Side-chain replacements in a nanobody directed at a metal-sulfur cluster assembly factor

The target was a metal-sulfur cluster assembly factor from Anaerolineae.

Target sequence: MTGLGSYSETKIERGEVEAIREALRGVFDPEIGMSVVDLGLIREIIPTEEGVEIKMILTTPFCPLASLMVSQVQSAAESAVDRPVKVTLGTEPWHPSMMSREWPA

Starting nanobody, numbered sequentially rather than by an antibody scheme: QVQLVESGGGLVQAGGSLRLSCAASGSVSSIFLMGWYRQAPGKERELVAAILVGDGNAYYADSVKGRFTISRDNAKNTVYLQMNSLKPEDTAVYYCAAMLRGSLPTYWGQGTQVTVSS

Backbone model:
């Protein structure tokens, strides 16, 4: 019978997503000076058996600082949880409606 | 501090065109995104179009894609909204907005009325 363990792990996984999102508020786009979370660049945070997968995008496809941003996201997420984190860049085009700081919010 | 001044609104028949302008002045070097929102009576304000100041990439609400075009004159710190094939549901007050880098506030213009008659 594994129901109690299963419930506890699901609650821990939701806590991991929130912990990672909070840590990522401290990672900034160096050109814009807004967090990757506020800009809506963090598209998915998915706990798996092997660790946590994060899908992110950039505001422009030719960002010269892309690898630095990916590294900072990975480091901040790994500091928030005790599991490996894999960050991948997606191809979804960024749109201003993805920002959590809309006018007037 | 940034000031935004809109112009170009008015009354137009359905199927017609208007061009809105928004001139930015003041501390304009901190602006990274400029755009247009609209608000019809009894409705929430919605994003219409936006343009990144740096690389000039433009973005549109689904409801206006193919009909509206946003553009920017870098030398004048002015954005334009060309509105073609206007419909009565485009009737709204159109607000220019500028989002600044970092934690700086978003600035708004006073709005310009667009009325599309059938």
């Amino acid at each position: 019978m594994t129901g109690l363990g299963s419930y506890s792990e699901t609650k821990i996984e939701r806590g991991e997503v929130e912990a990672i999102r909070e840590a990522l508020r401290g990672v900034f786009d160096p050109e814009i000076g807004m967090s990757v979370v506020d800009l809506g660049l963090i598209r998915e945070i998915i706990p798996t058996e092997e660790g946590v997968e994060i899908k992110m995008i950039l505001t422009t496809p030719f960002c010269p600082l892309a690898s630095l941003m990916v590294s900072q996201v990975q480091s901040a997420a790994e500091s928030a949880v005790d599991r490996p984190v894999k960050v991948t860049l997606g191809t979804e085009p960024w749109h201003p409606s993805m920002m959590s700081r809309e006018w007037p919010a | 501090q940034v000031q935004l001044v809109e112009s170009g609104g008015g009354l137009v028949q359905a199927g017609g065109s208007l061009r809105l302008s928004c001139a930015a002045s003041g501390s304009v070097s901190s602006i990274f995104l400029m755009g247009w929102y609209r608000q019809a009576p009894g409705k929430e304000r919605e994003l219409v179009a936006a343009i990144l100041v740096g690389d000039g990439n433009a973005y549109y609400a689904d409801s206006v894609k193919g009909r509206f075009t946003i553009s920017r004159d870098n030398a004048k710190n002015t954005v334009y909204l060309q509105m073609n094939s206007l419909k009565p549901e485009d009737t709204a007050v159109y607000y220019c907005a500028a989002m600044l880098r970092g934690s700086l506030p978003t600035y708004w213009g006073q709005g310009t009325q667009v009325t599309v008659s059938s």

All structures here were computed, and every effect on binding is a prediction drawn from them, not a measurement.

1. The predicted verdict on F32W with G54R was improved binding over the starting design. In the binder's CDR1, F32 had rested against target I32 and M34; tryptophan kept these partners and extended to L39, W94 and M99. In CDR2, G54 had made no lasting contact, whereas arginine formed a salt bridge with target E31. Fuller coverage of a hydrophobic patch and a new charge pair could each have helped. This mutant became the running best, the parent and benchmark for subsequent mutants until displaced.

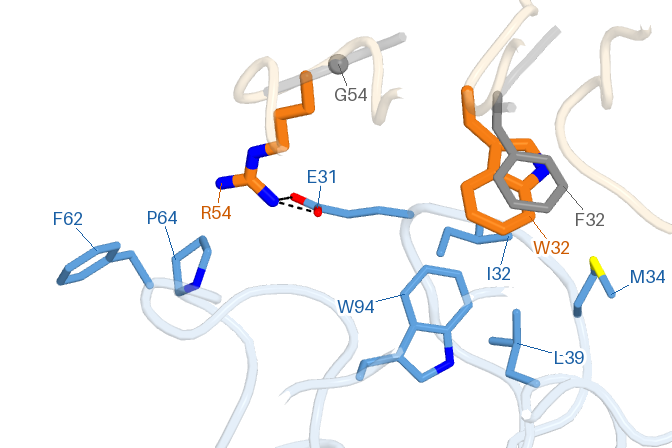
F32W and G54R near target E31, I32, M34, L39 and W94, with old side chains in gray, new ones in orange and target residues in blue. Here and below, any dashes link polar atoms that lie close in one sampled model; the text follows the consensus of the predictions, so the two can differ.

2. According to the model, the CDR3 replacements R101N, G102A and T106S probably impaired recognition of the target. Binder R101 had lain against target I32, which the shorter asparagine only grazed. Alanine met target G33 and M34 but lacked the backbone-to-backbone hydrogen bond that G102 had made with I32. Serine exchanged contact with target W103 for P104, which binder W108 also reached. The new contacts apparently did not compensate for the looser hold on I32.

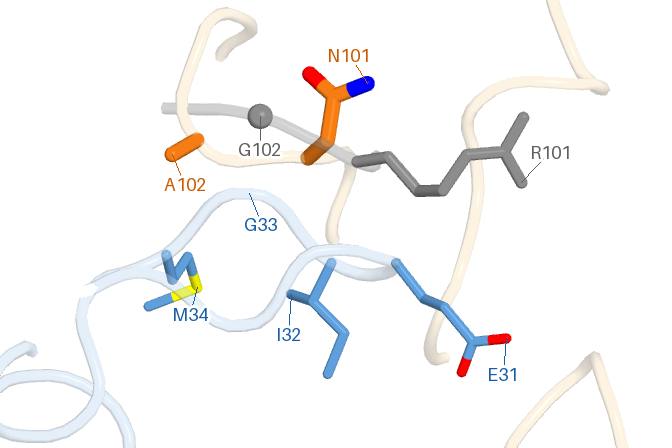
G102A and R101N beside target E31, I32, G33 and M34.

3. The mutant carrying W32F and L100G was predicted to bind worse than the running best. Phenylalanine retained target I32 and M34 but fell short of L39, W94 and M99. Binder position 100, in CDR3, made no consistent contact as either residue, although binder R101 lost its contact with target I32. The smaller ring was a likely cause, and a more flexible CDR3 may have added to the cost.

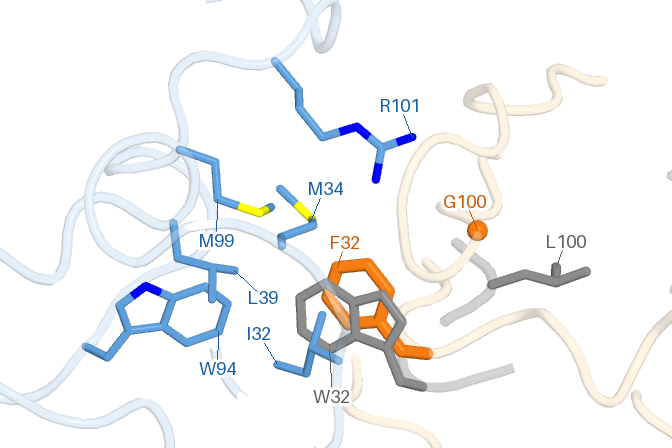
W32F and L100G with target I32, M34, L39, W94, M99 and R101.

4. With M99E and G102Q applied in CDR3, predicted binding was roughly maintained. Binder M99 had nestled among target M34, M99 and W103; glutamate kept only M99 of these but formed a salt bridge with target R101. Glutamine preserved the backbone bond from position 102 to target I32. In the binder's framework, Y37 gained a hydrogen bond to target R101, while R45 and W108 reached P104. Polar gains may have balanced hydrophobic losses, and the running best stayed unchanged.

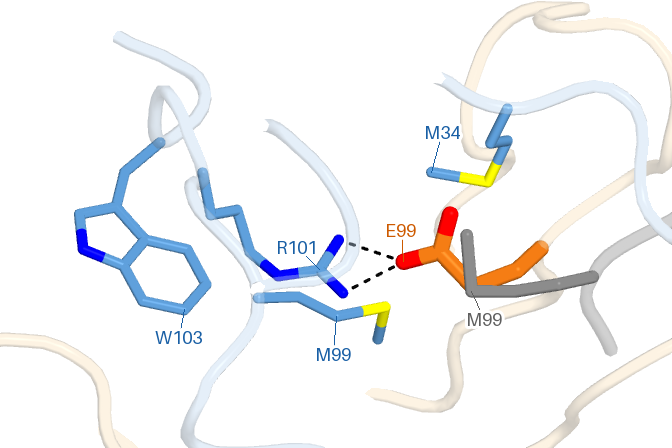
M99E among target M34, M99, R101 and W103.

5. Once D55Q, Y59F and L104I were in place, the binder was expected to bind more tightly. In CDR2, the hydrogen bond from D55 to target T60 gave way to simple packing by glutamine, and F59 lay against target W94, H95 and P96 just as tyrosine had. Binder position 104, in CDR3, remained clear of the target. The contacts did not explain the gain, though shedding a charge and a hydroxyl might have made this face easier to bury. This mutant became the running best.

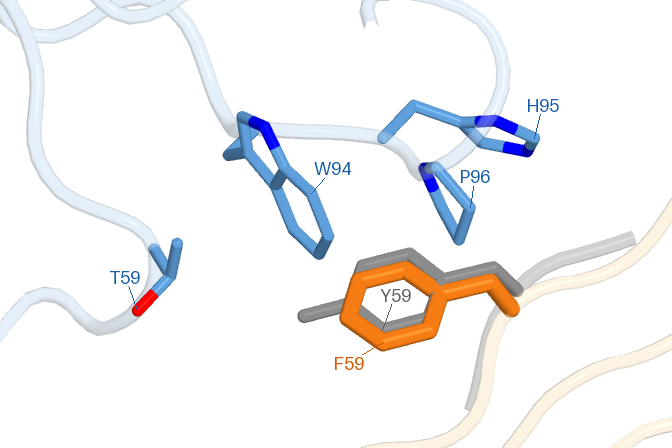
Y59F against target T59, W94, H95 and P96.

6. For A50G, R54L and R101G together, the computed verdict was greatly reduced binding. Glycine at CDR2 position 50 gave up a light contact with target P96, and leucine could not sustain the salt bridge from position 54 to target E31. Glycine at binder position 101 merely brushed target I32 and M34. Binder G102 gained a backbone bond with target G33, but this seemingly counted for little against losses spread over both loops.

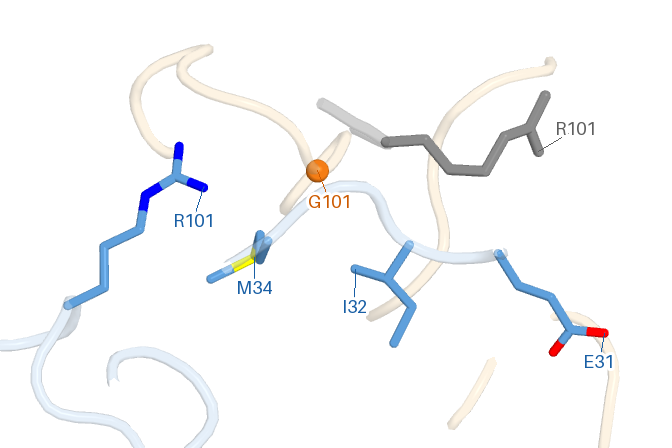
R101G near target E31, I32, M34 and R101.

7. In the model, L52I, N57H and T106F probably weakened recognition. At CDR2 position 52, isoleucine skimmed target T59, T60 and W94 as leucine had. Histidine at position 57 traded a marginal contact with target T60 for packing against P61, and phenylalanine took the place of T106 against target W103. No substantial contact disappeared, so the reason for the decline remained unclear.

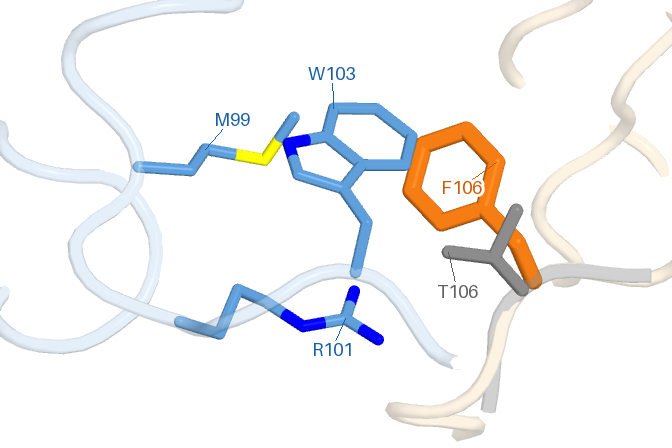
T106F beside target M99, R101 and W103.

8. The combination of W32F, R101K and G102Y was predicted to bind less well. Phenylalanine again left target L39, W94 and M99 out of reach, and lysine only glanced off target E31 and I32. Tyrosine kept the backbone bond to I32, added a hydrogen bond to the backbone of target P30 and leaned on G33, while binder L52 settled against W94. These additions appeared insufficient to offset what tryptophan and arginine had supplied.

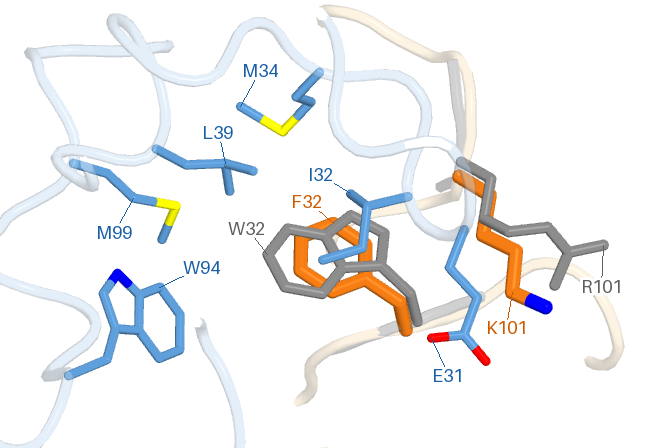
W32F and R101K with target E31, I32, M34, L39, W94 and M99.

9. With W32F and F59Y applied, modelled binding was sharply reduced. Binder position 32 shrank back to target I32 and M34, although L52 picked up W94. Tyrosine kept the contacts with target W94, H95 and P96, but the backbone hydrogen bond between binder framework residue Y60 and H95 disappeared. That bond had coexisted with Y59 in the starting design, so the hydroxyl was not inherently incompatible with it. The two reversions may have compounded each other.

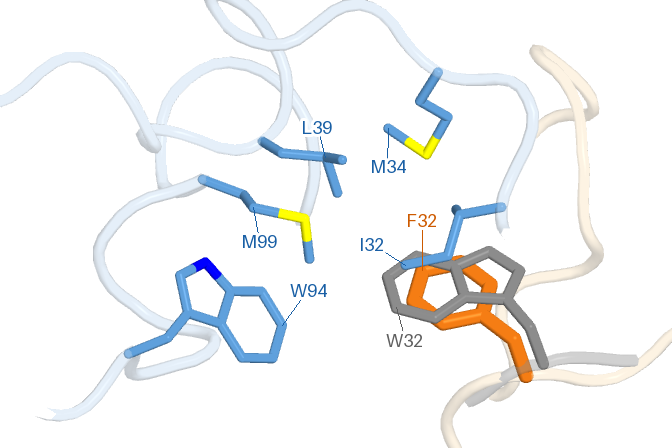
W32F facing target I32, M34, L39, W94 and M99.

10. Once W32F and I104L were in place, the binder was expected to bind more loosely. Phenylalanine relinquished target L39, W94 and M99 as before, while L104 gained contact with target R101 and binder L52 with W94. W32F had now accompanied a decline alongside several different replacements, which pointed to the value of the larger ring, even though it was never tested alone.

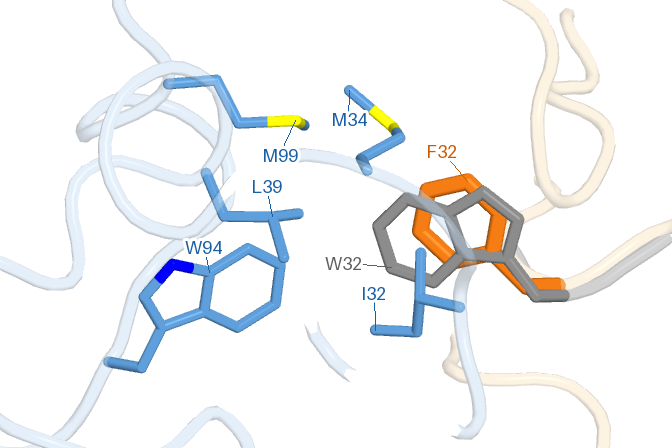
W32F at the patch formed by target I32, M34, L39, W94 and M99.

11. The predicted verdict on R101N with S103W was a large loss of binding. In the running best, binder R101 had rested on target I32, and its CDR3 neighbour S103 had just reached target M34. The mutant could not be placed reliably on the target, so its contacts were unknown. Shortening the arginine may have removed support, and tryptophan may have been too bulky for the space serine had occupied.

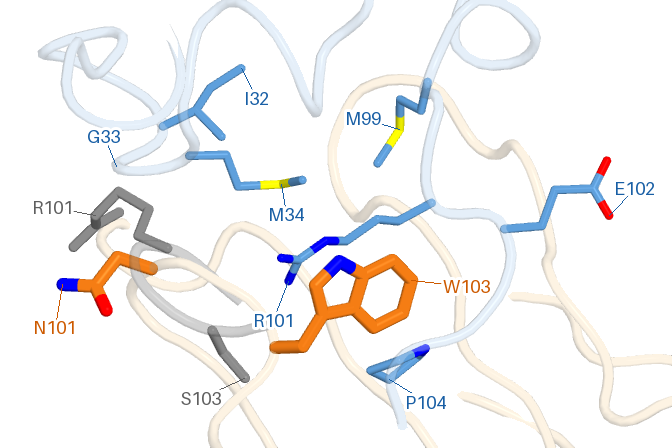
S103W and R101N with target I32, G33, M34, M99, R101, E102 and P104.

12. According to the model, N57T, F59W and G102Q probably impaired recognition. T57 lost the faint contact with target T60. W59 hydrogen-bonded to target H95 and covered H95, P96 and S97, but left W94. Q102 retained its backbone bond to target I32 and added bonds to the backbones of P30 and E31. Binder A50 and L52 closed on P96 and W94 respectively, yet W32 lost M34 and Y60 lost its bond to H95. Since G102Q had appeared in a neutral mutant, disturbance around the larger ring at position 59 was the more plausible cause.

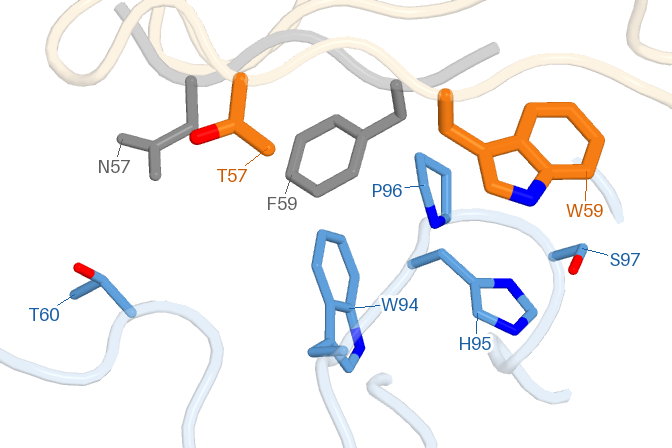
F59W and N57T near target T60, W94, H95, P96 and S97.

13. The mutant carrying W32Y, R54Y and I104D was predicted to bind far worse. It yielded no dependable arrangement on the target. The replacements put a smaller, hydroxyl-bearing ring at the hydrophobic patch around target I32 and M34, removed the charge that had paired with target E31, and introduced an acid at a CDR3 position that had made no regular contact. Any of these might have contributed.

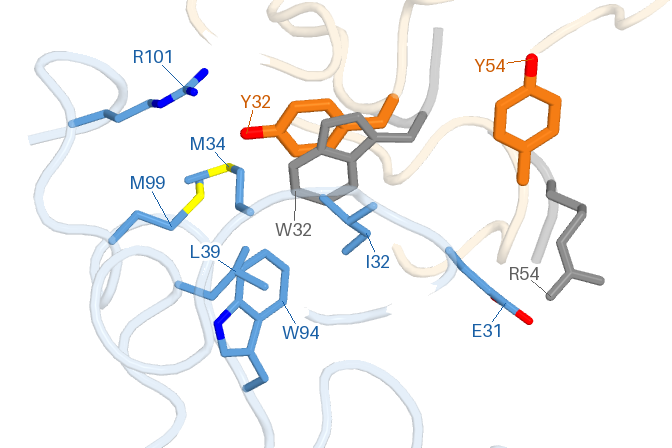
W32Y and R54Y with target E31, I32, M34, L39, W94, M99 and R101.

14. With R54K and F59L applied, computed binding fell steeply. Lysine preserved the salt bridge to target E31, whereas leucine kept target W94 and P96 but no longer met H95. This suggested that a flat aromatic face suited that run of ring-bearing residues better than a branched aliphatic chain, although a cost from the lysine could not be excluded.

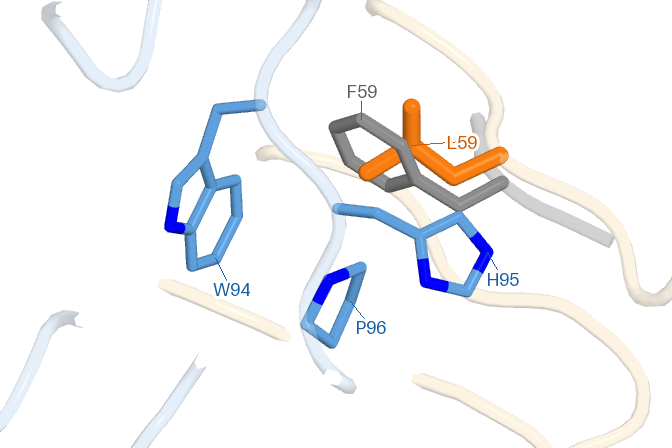
F59L against target W94, H95 and P96.

15. Once A50Y and Q55K were in place, the binder was expected to bind much more loosely. Binder A50 had sat at the edge of target P96 and Q55 against T60, but the mutant's position on the target was too uncertain for contacts to be assigned. A tyrosine where only a methyl group had stood could have crowded P96; the effect of the added positive charge could not be separated from this.

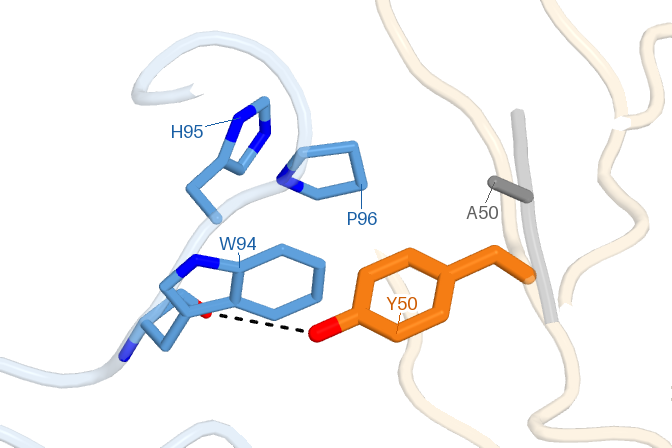
A50Y beside target W94, H95 and P96.

16. For A97S with I104G, the predicted verdict was improved binding. Neither CDR3 position held a persistent contact with the target before or after, so the contacts offered no explanation. An indirect effect on the shape or freedom of the loop was possible, but neither replacement could be credited individually. This mutant became the running best.

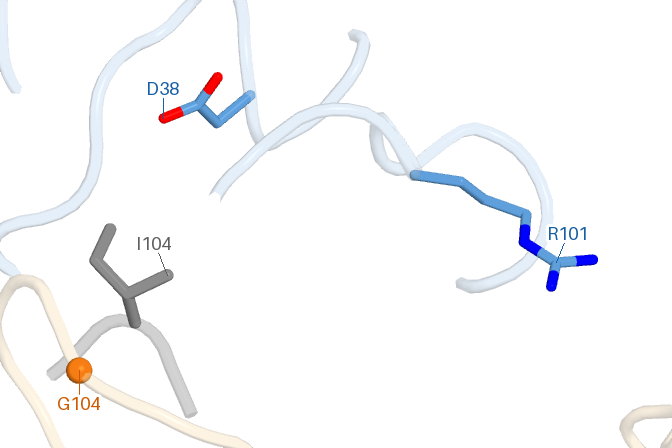
I104G with target D38 and R101.

17. In the model, F59W and S103H probably weakened recognition. Tryptophan this time kept target W94, H95 and P96 and added a hydrogen bond to the backbone of W94. Histidine lay against target F28, where serine had only skimmed F28 and G33. However, the backbone bond between binder Y60 and target H95 was lost, as in the earlier F59W mutant, suggesting that the larger ring displaced its neighbour.

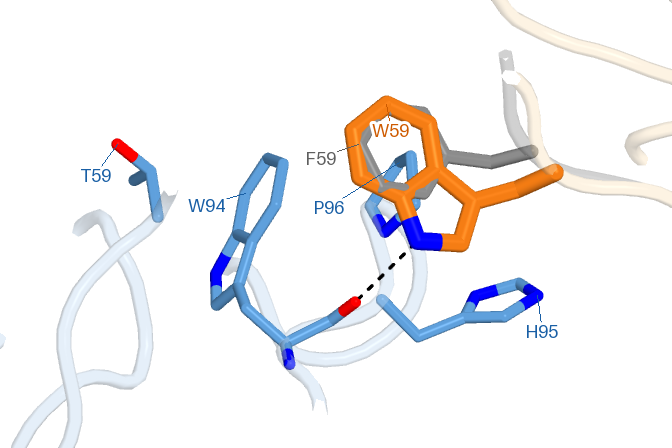
F59W with target T59, W94, H95 and P96.

18. The combination of F59L and G102I was predicted to bind far worse. No trustworthy complex emerged, leaving the fate of the contacts with target W94, H95, P96 and I32 unknown. Leucine at binder position 59 had already accompanied a large decline. Isoleucine, branched close to the main chain, may also have hindered the backbone pairing with I32 that unbranched glutamine and flat-ringed tyrosine had retained.

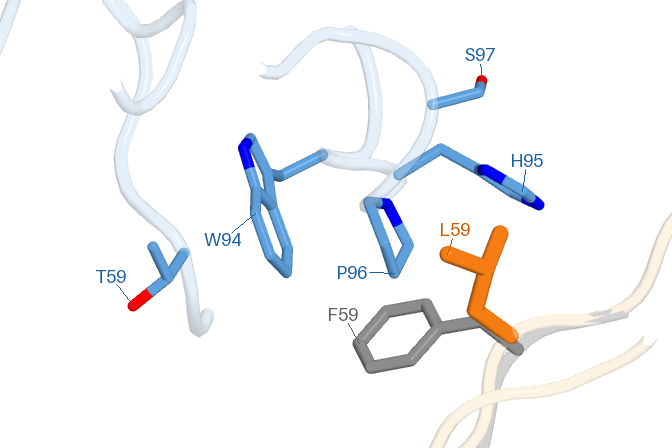
F59L, with the mutant laid onto the earlier design's pose, near target T59, W94, H95, P96 and S97.

19. With R101P and G102P applied, modelled binding was greatly reduced. Binder P101 rested on target G33 instead of I32, while P102 lost the backbone bond to I32 and only grazed G33 and M34. Proline has no amide hydrogen to donate and restricts the main chain, so consecutive prolines probably kept CDR3 from following this target loop.

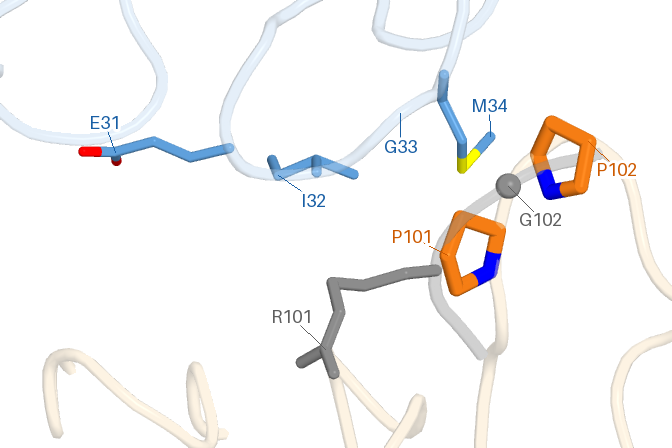
R101P and G102P beside target E31, I32, G33 and M34.

The best design overall was mutant 16, which differed from the start by F32W, G54R, D55Q, Y59F, A97S and L104G. It was predicted to bind far better than the starting nanobody, and its interface was modelled with confidence.

Final sequence: QVQLVESGGGLVQAGGSLRLSCAASGSVSSIWLMGWYRQAPGKERELVAAILVRQGNAFYADSVKGRFTISRDNAKNTVYLQMNSLKPEDTAVYYCSAMLRGSGPTYWGQGTQVTVSS

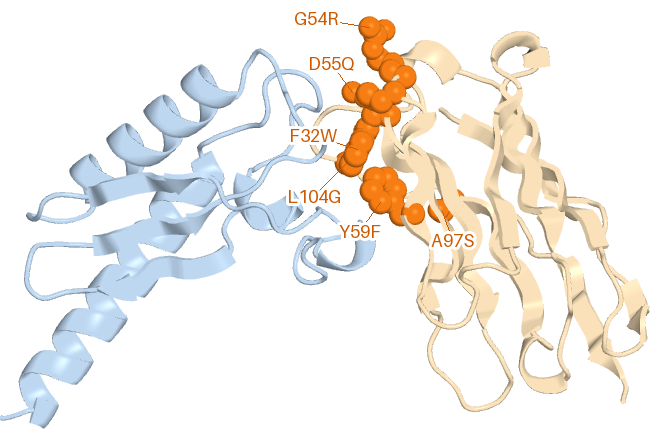
The whole final complex, with the target in pale blue, the binder in pale orange and the side chains that differ from the start as orange spheres.

The predictions favored a binder that engaged both the target loop around I32 and M34 and the stretch from W94 to W103. Tryptophan at binder position 32 bridged these regions. At position 59, phenylalanine was favored against target W94, H95 and P96, with binder Y60 bonded to H95 and the small A50 and framework L47 adjoining P96. In CDR3, the long R101 side chain and the G102 backbone held target I32, while binder M99 met target M34, M99 and W103, a position where glutamate also appeared tolerable. Binder Q55 rested against target T60. Arginine was retained at position 54, although its salt bridge with target E31 was not among the final design's established contacts. Serine at 97 and glycine at 104 were favored as a pair, without direct contact.

The predictions disfavored smaller rings at binder position 32, leucine or tryptophan at 59, bulk at 50 or 103, shorter side chains at 101, and alanine, isoleucine or proline at 102. Because every mutant combined replacements, these preferences remained inferences. Taken together, they favored preserving the fitted aromatic contacts and the backbone bonds to target I32 and H95 over adding further hydrogen bonds nearby.